# Fitting a minibinder to a Corynebacterium CAP domain

The target is a CAP domain-containing protein from Corynebacterium hindlerae, or possibly one domain of it: MRLARLFAPILATAIVAGGAAPAHAQVMGSSQLPPLPAIQLPTFQLSPLPAGSSVPGVTAAPITGNALLDPVLAELNARRVAAGLQPFTYDFGLGETAYNHAVYLNNIHTMDHSGLFMEVIARVPNLGMAVPMWIDSPPHHEVLMDGTLSRVGFGLVFDQSEGRWILVAQFT

The starting binder is a 69-residue miniprotein: MRYERLIRELIYYHVAGDSEGFRRALRREYRRSGFRSYDAFRREIYRLFFPALPEYYEATGLPYNDDIY

Predicted structure:
């Protein structure tokens, strides 16, 4: 396990560290590293999307097959539409493979991509954190905002030992 | 090393929060890469990129958020 979250929720500082980030930190001739950037680390005062923020009293069958995941899909698609992209169509087959991968991650307690699909992963105490965190991260943003991807499936597992959800999203 | 410069450039854009720069660098190098698809290229680059982040943050003393992958 990499050095896990470094108290990220406590980092409220707009980190304007001088310069660009140093280049690749592979122990060696580090002269090729980019200068250290002014880094804006996410503070987890992200707008909370509590699970179950939908209108009370309406019980339609979940679009994702899981009522906890429908708000995640809705936020992802709202962000896509706001960026001028088509919403993802939910794909239950991708949901199945994403779920199998989430189970695997929970069993081995590490983060690793399945290697099968374009994929983003989050370990979060609150599902509403995932999409905002991904959008604020350039490699994940690049996937979520790719207009050539059209389908999504989610896999969700709760890690009882850490009190966090493992959410896997796979795309085609 | 074929992708070392690209990975350093991508880390720079990632740390700066510059998604447009990140995307431009990926697409530029894809066009030179010989990969059959952008998705395959992107998956290979990400396979190299994410393990490099902790080493970069460890060397700089900056916080590392490993809650997303």
């Amino acid at each position: 396990m990499r050095l896990a979250r470094l108290f990220a929720p406590i980092l409220a500082t707009a980190i304007v560290a001088g310069g660009a980030a140093p280049a690749h930190a592979q122990v060696m001739g580090s002269s090729q590293l980019p200068p250290l950037p002014a880094i804006q680390l996410p503070t987890f005062q992200l707008s909370p999307l509590p699970a179950g923020s939908s209108v009370p009293g309406v019980t339609a069958a979940p679009i994702t097959g899981n009522a906890l995941l429908d708000p995640v899909l809705a936020e992802l698609n709202a962000r896509r539409v706001a960026a001028g992209l088509q919403p993802f169509t939910y794909d239950f087959g991708l949901g199945e493979t994403a779920y199998n991968h989430a189970v695997y991650l929970n069993n081995i307690h590490t983060m690793d991509h399945s290697g099968l699909f374009m994929e983003v992963i989050a370990r979060v105490p609150n599902l509403g954190m995932a999409v905002p965190m991904w959008i604020d991260s350039p490699p994940h943003h690049e996937v979520l905002m790719d207009g050539t991807l059209s389908r999504v499936g989610f896999g969700l597992v709760f890690d009882q030992s850490e009190g966090r959800w493992i959410l896997v999203a796979q795309f085609t | 090393m074929r992708y070392e410069r690209l990975i350093r450039e991508l880390i720079y854009y990632h740390v700066a929060g510059d998604s447009e720069g990140f995307r431009r660098a990926l697409r530029r190098e894809y066009r030179r890469s010989g990969f059959r698809s952008y998705d395959a290229f992107r998956r290979e680059i990400y396979r190299l990129f994410f393990p490099a982040l902790p080493e970069y943050y460890e060397a700089t003393g900056l916080p590392y958020n490993d809650d997303i992958y």

The site centers on a helical stretch of the target, where Pro138 and Pro139 offer a nonpolar surface and Glu142, with nearby Asp146, supplies negative charge. The binder's three helices gather around it, while its C-terminal tail runs along the target strand holding Ile121 and Arg123.

All the complexes here are models, and every binding outcome is a prediction drawn from them, not a measurement. Each mutant is compared with the baseline, the best design up to that point. Changes always refer to the binder, and residues numbered above 69 always belong to the target.

## The binder's helices over Pro138 and Glu142

R23P/D39E is predicted to weaken binding. In the baseline, Arg23 in helix 2 lies against the target's Glu142, and Asp39 in helix 3 rests on Met118, close to the like-charged Asp146. The mutant cannot be placed reliably, so its contacts are unknown. Proline may disrupt helix 2, and glutamate keeps the negative charge near Asp146.

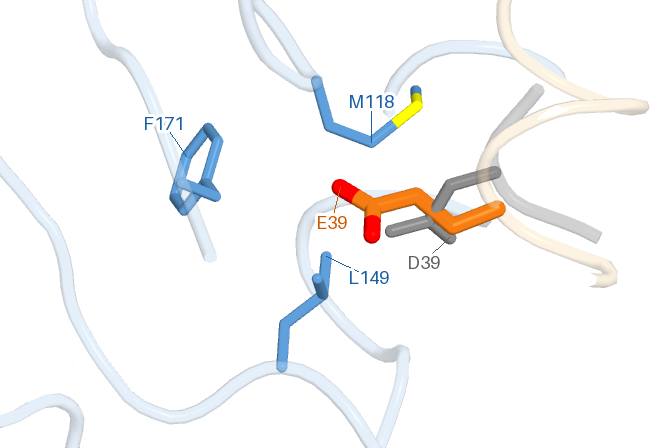
D39E near Met118, Leu149 and Phe171, with the old side chain in gray, the new one in orange and target residues in blue. In every panel, a dashed line is a polar contact in that particular model; the discussion ignores those that don't recur across predictions.

A16N/L26N is also predicted to bind worse, again without a dependable pose. Binder Ala16 has no lasting contact with the target, whereas Leu26 leans on Glu142. Asparagine is polar and a poor helix former, so either change could unsettle the binder's own fold.

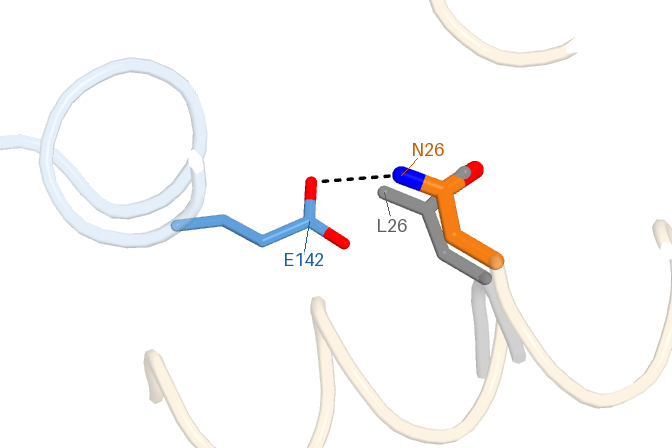
L26N beside the target's Glu142.

R8E/V15L is predicted to improve binding greatly, and it becomes the baseline. Both positions are in helix 1, and neither holds a steady contact with the target before or after. The binder shifts on the target, but direct contacts do not explain the gain.

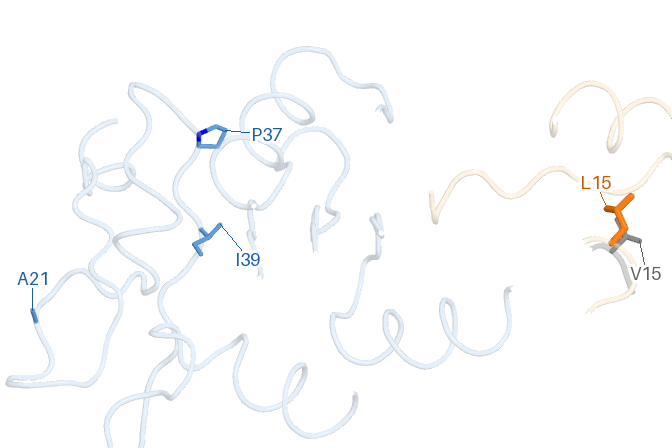
V15L with the target's Ala21, Pro37 and Ile39.

G17K/F22W leaves predicted binding about where it was, so the baseline stays. In the loop after helix 1, Gly17 only grazes Pro138, while Lys17 forms a salt bridge with Asp136. Trp22 covers Pro138, Pro139 and Glu142, just as Phe22 does. Elsewhere, binder Arg42 stops packing against Glu142 and Phe49 leaves Pro139, which may offset the new bridge.

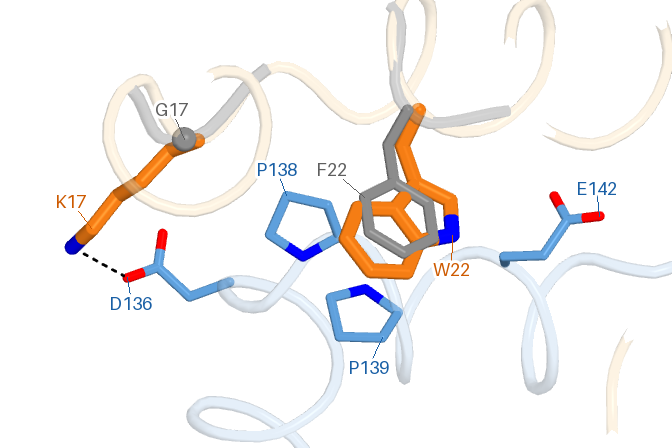
F22W and G17K with the target's Asp136, Pro138, Pro139 and Glu142, the old binder overlaid on the new pose.

## The tail and the face of helix 3

R23H/L26K/Y69M is computed to be strongly unfavorable. It replaces Arg23 and Leu26, both neighbors of Glu142, along with the terminal Tyr69. That tyrosine nestles against the target's Met111, Asp112, His113 and Ile121, and its backbone hydrogen-bonds to Ile121 and His140. No trustworthy complex emerges, and the loss cannot be assigned to any one change.

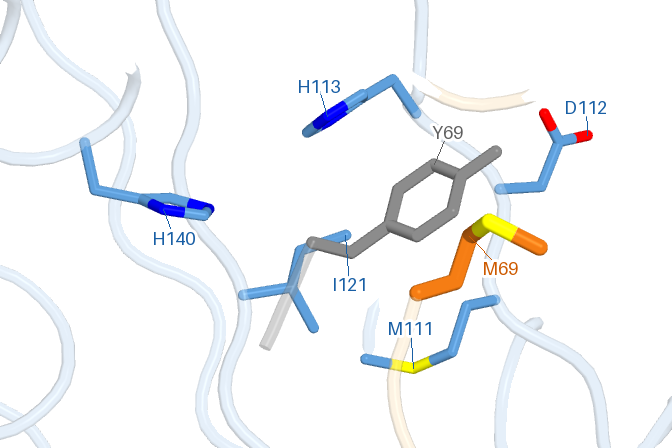
Y69M among the target's Met111, Asp112, His113, Ile121 and His140, the mutant overlaid on the earlier pose.

Y46A/D66N is predicted to impair binding severely, and its placement is likewise uncertain. Binder Tyr46 packs against Pro139 and Val143 and hydrogen-bonds to the Pro139 backbone, while Asp66 merely brushes Met111. Alanine has neither the ring nor the hydroxyl, making Y46A the likelier cause.

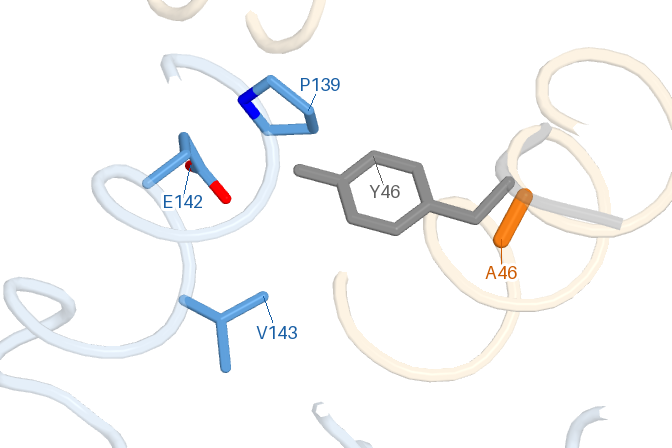
Y46A with the target's Pro139, Glu142 and Val143, the mutant overlaid on the earlier pose.

With F22W/D39S, the binder is predicted to bind much worse. Trp22 finds no new partners. Ser39 removes the negative charge near Asp146 but hardly reaches Met118, and binder His14 loses Pro139. New contacts from binder Glu8 to target Leu6, and from Tyr46 to Met118, apparently do not compensate.

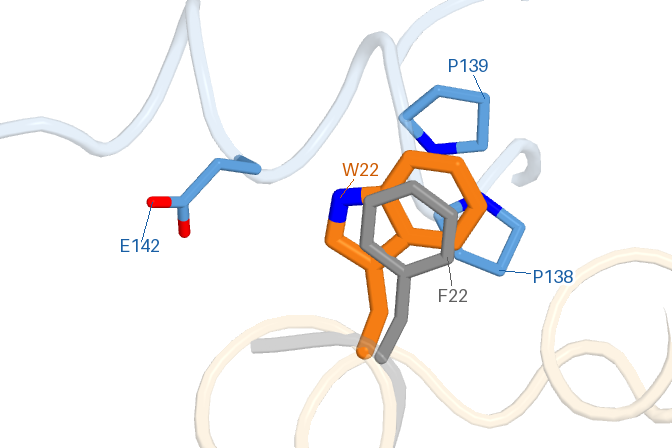
F22W over the target's Pro138, Pro139 and Glu142, the old binder overlaid on the new pose.

G17K/Y69I is predicted to strengthen binding, and both changes are carried forward. Lys17 again makes the salt bridge to Asp136 that glycine cannot. Ile69 retains the tyrosine's neighbors and its backbone bonds to Ile121 and His140, so an aromatic ring seems dispensable there. The bridge is a plausible contributor, though neither change is tested alone.

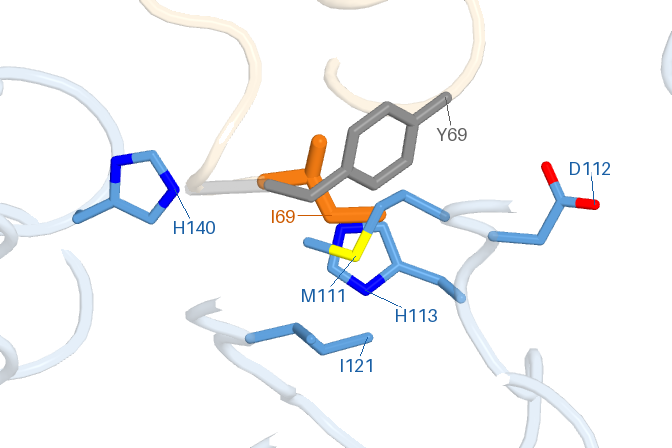
Y69I among the target's Met111, Asp112, His113, Ile121 and His140.

## Around Pro139 and Glu142

F22W/R23S/D39S is computed to be unfavorable. Trp22 extends to Glu142, Ser23 hydrogen-bonds to that glutamate where arginine packed on it, and Ser39 largely lets go of Met118. The pose moves: binder Arg42 trades packing on Glu142 for Asp146, Asp66 gains a salt bridge to Arg123, and Phe49 loses Pro139. The new polar contacts may not repay the lost packing.

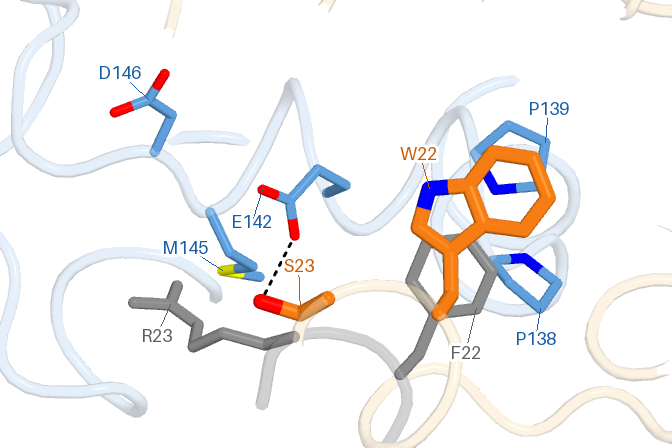
F22W and R23S near the target's Pro138, Pro139, Glu142 and Asp146.

F22W/Y46L is predicted to weaken binding sharply. Trp22 again reaches Glu142. Leu46 still touches Pro139 but gives up the tyrosine's contact with Val143 and its hydrogen bonds to Glu142 and the Pro139 backbone. As the binder shifts, its Ser19 leaves His141, and Arg23 and Tyr38 lose contacts with Glu142. Together with the alanine mutant, this suggests that position 46 needs tyrosine's reach and hydroxyl.

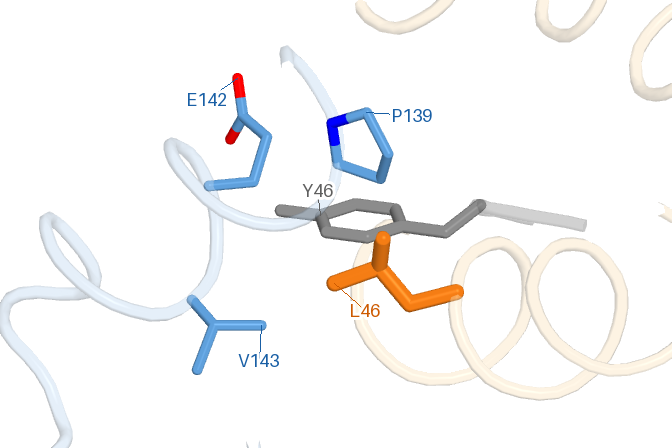
Y46L with the target's Pro139, Glu142 and Val143.

## The tail's strand pairing and the length of helix 3

E55I/I69N is predicted to bind far worse. Binder position 55 only skims the target's N-terminus with either side chain. Asn69 adds hydrogen bonds to Met111 and His113 and keeps the backbone pairing, but its packing on Asp112 and Ile121 disappears. Tyr46 also loses Val143. A partly buried amide must shed water, which may cost more than its new bonds return.

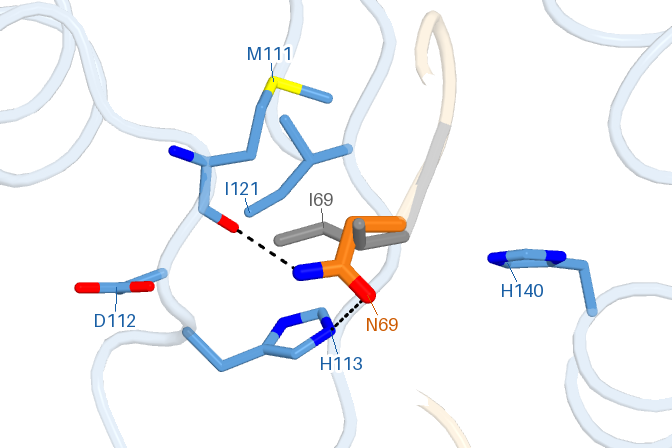
I69N among the target's Met111, Asp112, His113, Ile121 and His140.

D39Y/D67M is predicted to impair binding. Tyr39 rests on Met118 as aspartate does, without the charge. In the tail, Met67 keeps the backbone bond to Arg123 and gains Val124, Met129 and Met133, but forfeits Asp67's salt bridge with Arg164. That charge pair may be worth more than the added nonpolar contact.

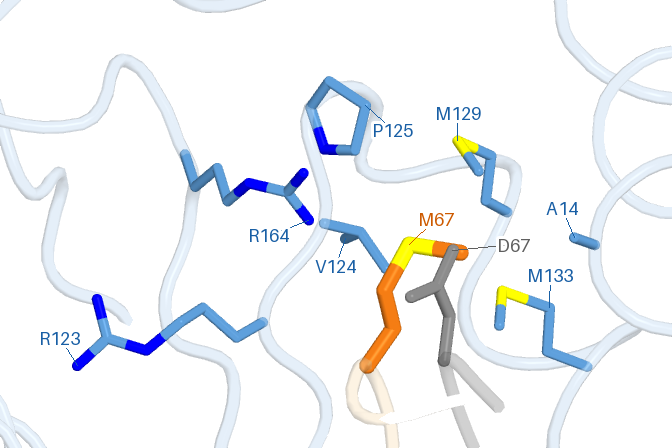
D67M near the target's Arg123, Val124, Met129, Met133 and Arg164.

Y38W/D67Q is computed to be unfavorable as well. Binder Tyr38 packs on Glu142 and hydrogen-bonds to it, whereas Trp38 makes only glancing contact with Glu142 and Asp146. Gln67 keeps the Arg123 pairing and touches Met133, but offers Arg164 a neutral hydrogen bond in place of a salt bridge. Both changes dilute a polar interaction, and either could be responsible.

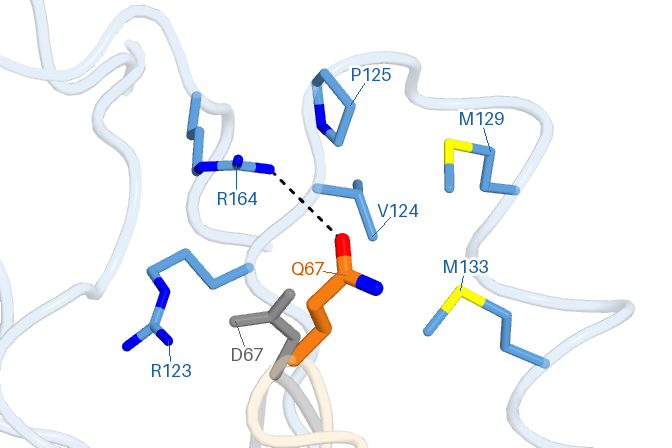
D67Q near the target's Arg123, Met133 and Arg164.

For Y38H/A52S, the prediction is much weaker binding. The shorter His38 scarcely reaches Glu142, and the hydrogen bond is gone. Binder position 52 stays clear of the target as alanine or serine. The lost hydroxyl is the visible suspect, although serine could also destabilize helix 3.

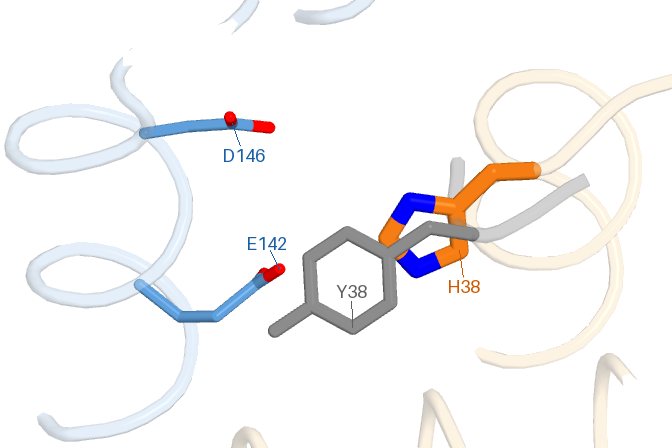
Y38H beside the target's Glu142 and Asp146.

D39A/E55D is computed to be highly unfavorable. Ala39 only just meets Met118, and binder Asp55 loses glutamate's faint contact with the target's N-terminus. Binder Arg43 also comes off Met118, and Arg42 shifts its packing from Glu142 to Asp146. Despite its like-charged neighbor, Asp39 may help position those arginines.

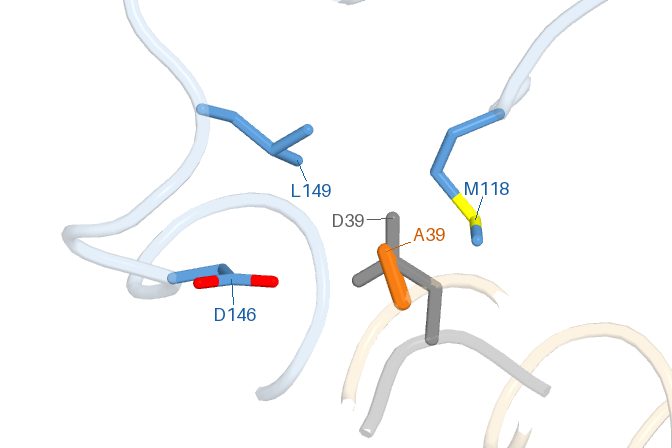
D39A with the target's Met118, Asp146 and Leu149.

F49W/Y56N is predicted to bind much worse and yields no convincing pose. In the baseline, binder Phe49 sits on Pro139, while Tyr56 packs on the target's Met1 and hydrogen-bonds to its backbone. Tryptophan may crowd the proline, and asparagine removes an aromatic surface from helix 3.

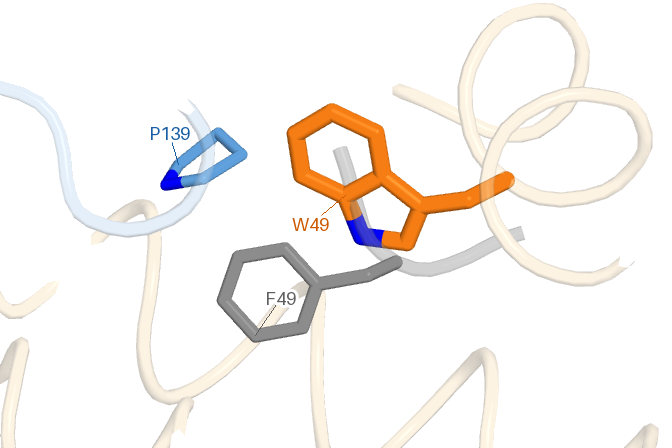
F49W beside the target's Pro139.

## The loop facing Asp136

K17H/R23S/N65S is predicted to improve binding, and it becomes the baseline. His17 exchanges lysine's salt bridge with Asp136 for a hydrogen bond to that residue's backbone. Ser23 hydrogen-bonds to Glu142, which Arg42 no longer packs against, and Ser65 drops a marginal contact with Met133. Short, well-placed donors may suit this surface, but R23S also appears in an earlier losing mutant, so the credit belongs to the combination.

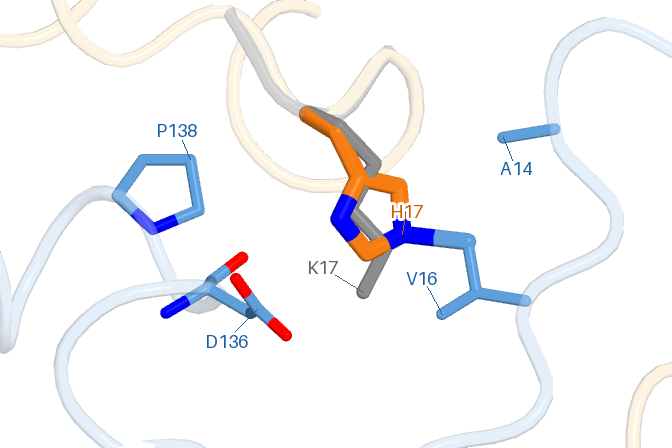
K17H near the target's Asp136 and Pro138, the old binder overlaid on the new pose.

H17K/F22W is predicted to weaken binding greatly. Lys17 regains the Asp136 salt bridge at the expense of histidine's backbone bond, and Trp22 touches the same residues as Phe22. Binder Arg42 packs on Glu142 again, but His14 loses Pro139, and Arg27 loses its salt bridges to Glu142 and Asp146. Those indirect losses may explain the drop.

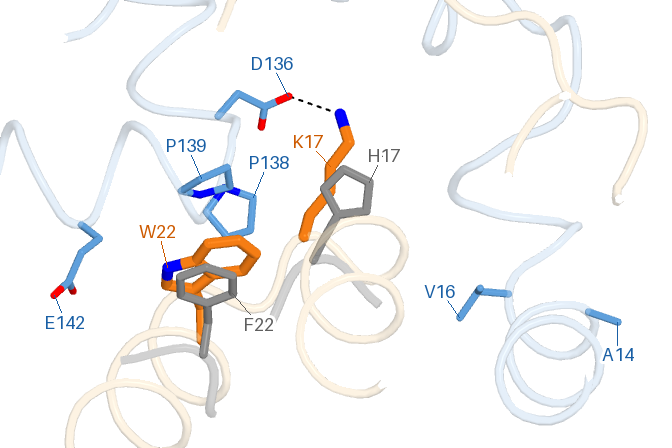
F22W and H17K with the target's Asp136, Pro138, Pro139 and Glu142.

## What the target wants

The best design carries R8E/V15L/G17H/R23S/N65S/Y69I. It has a confidently modeled interface and is predicted to bind far better than the starting binder: MRYERLIEELIYYHLAHDSEGFSRALRREYRRSGFRSYDAFRREIYRLFFPALPEYYEATGLPYSDDII

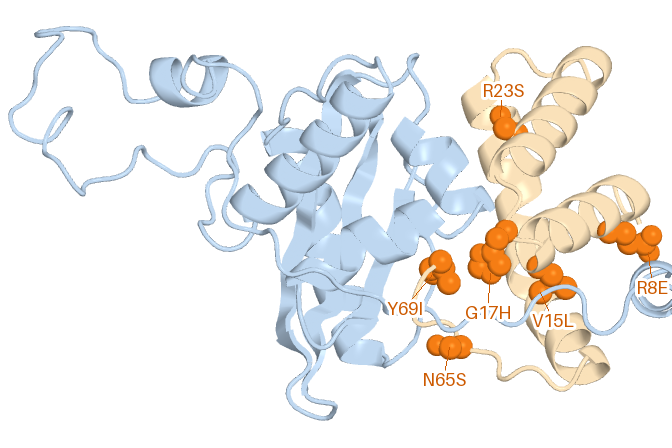
The final complex, with the target in pale blue, the binder in pale orange and side chains that differ from the start as orange spheres.

The predictions favor an aromatic cover for the target's Pro138 and Pro139, supplied by binder Phe22, Tyr46, Phe49 and Phe50, with His14 alongside. Tyrosine at 46 combines packing with a hydrogen bond to the target's backbone. Around the acidic Glu142 and Asp146, the preferred design places hydroxyls at 23 and 38 and arginines at 27 and 42. Histidine at 17 bonds to the Asp136 backbone.

In the tail, the models favor backbone pairing with Ile121 and Arg123, an aspartate at 67 for Arg164, and nonpolar packing from Ile68 and Ile69. Glu8 and Leu15 are worth keeping together, although contacts do not explain their benefit.

The predictions discourage shrinking Tyr46, replacing Tyr38, neutralizing Asp67 or putting asparagine at 69. No mutant with tryptophan at 22 or 49 beats its baseline, nor does any that replaces Asp39, despite its apparent charge mismatch. Since changes always come in groups, these preferences remain inferences about individual positions.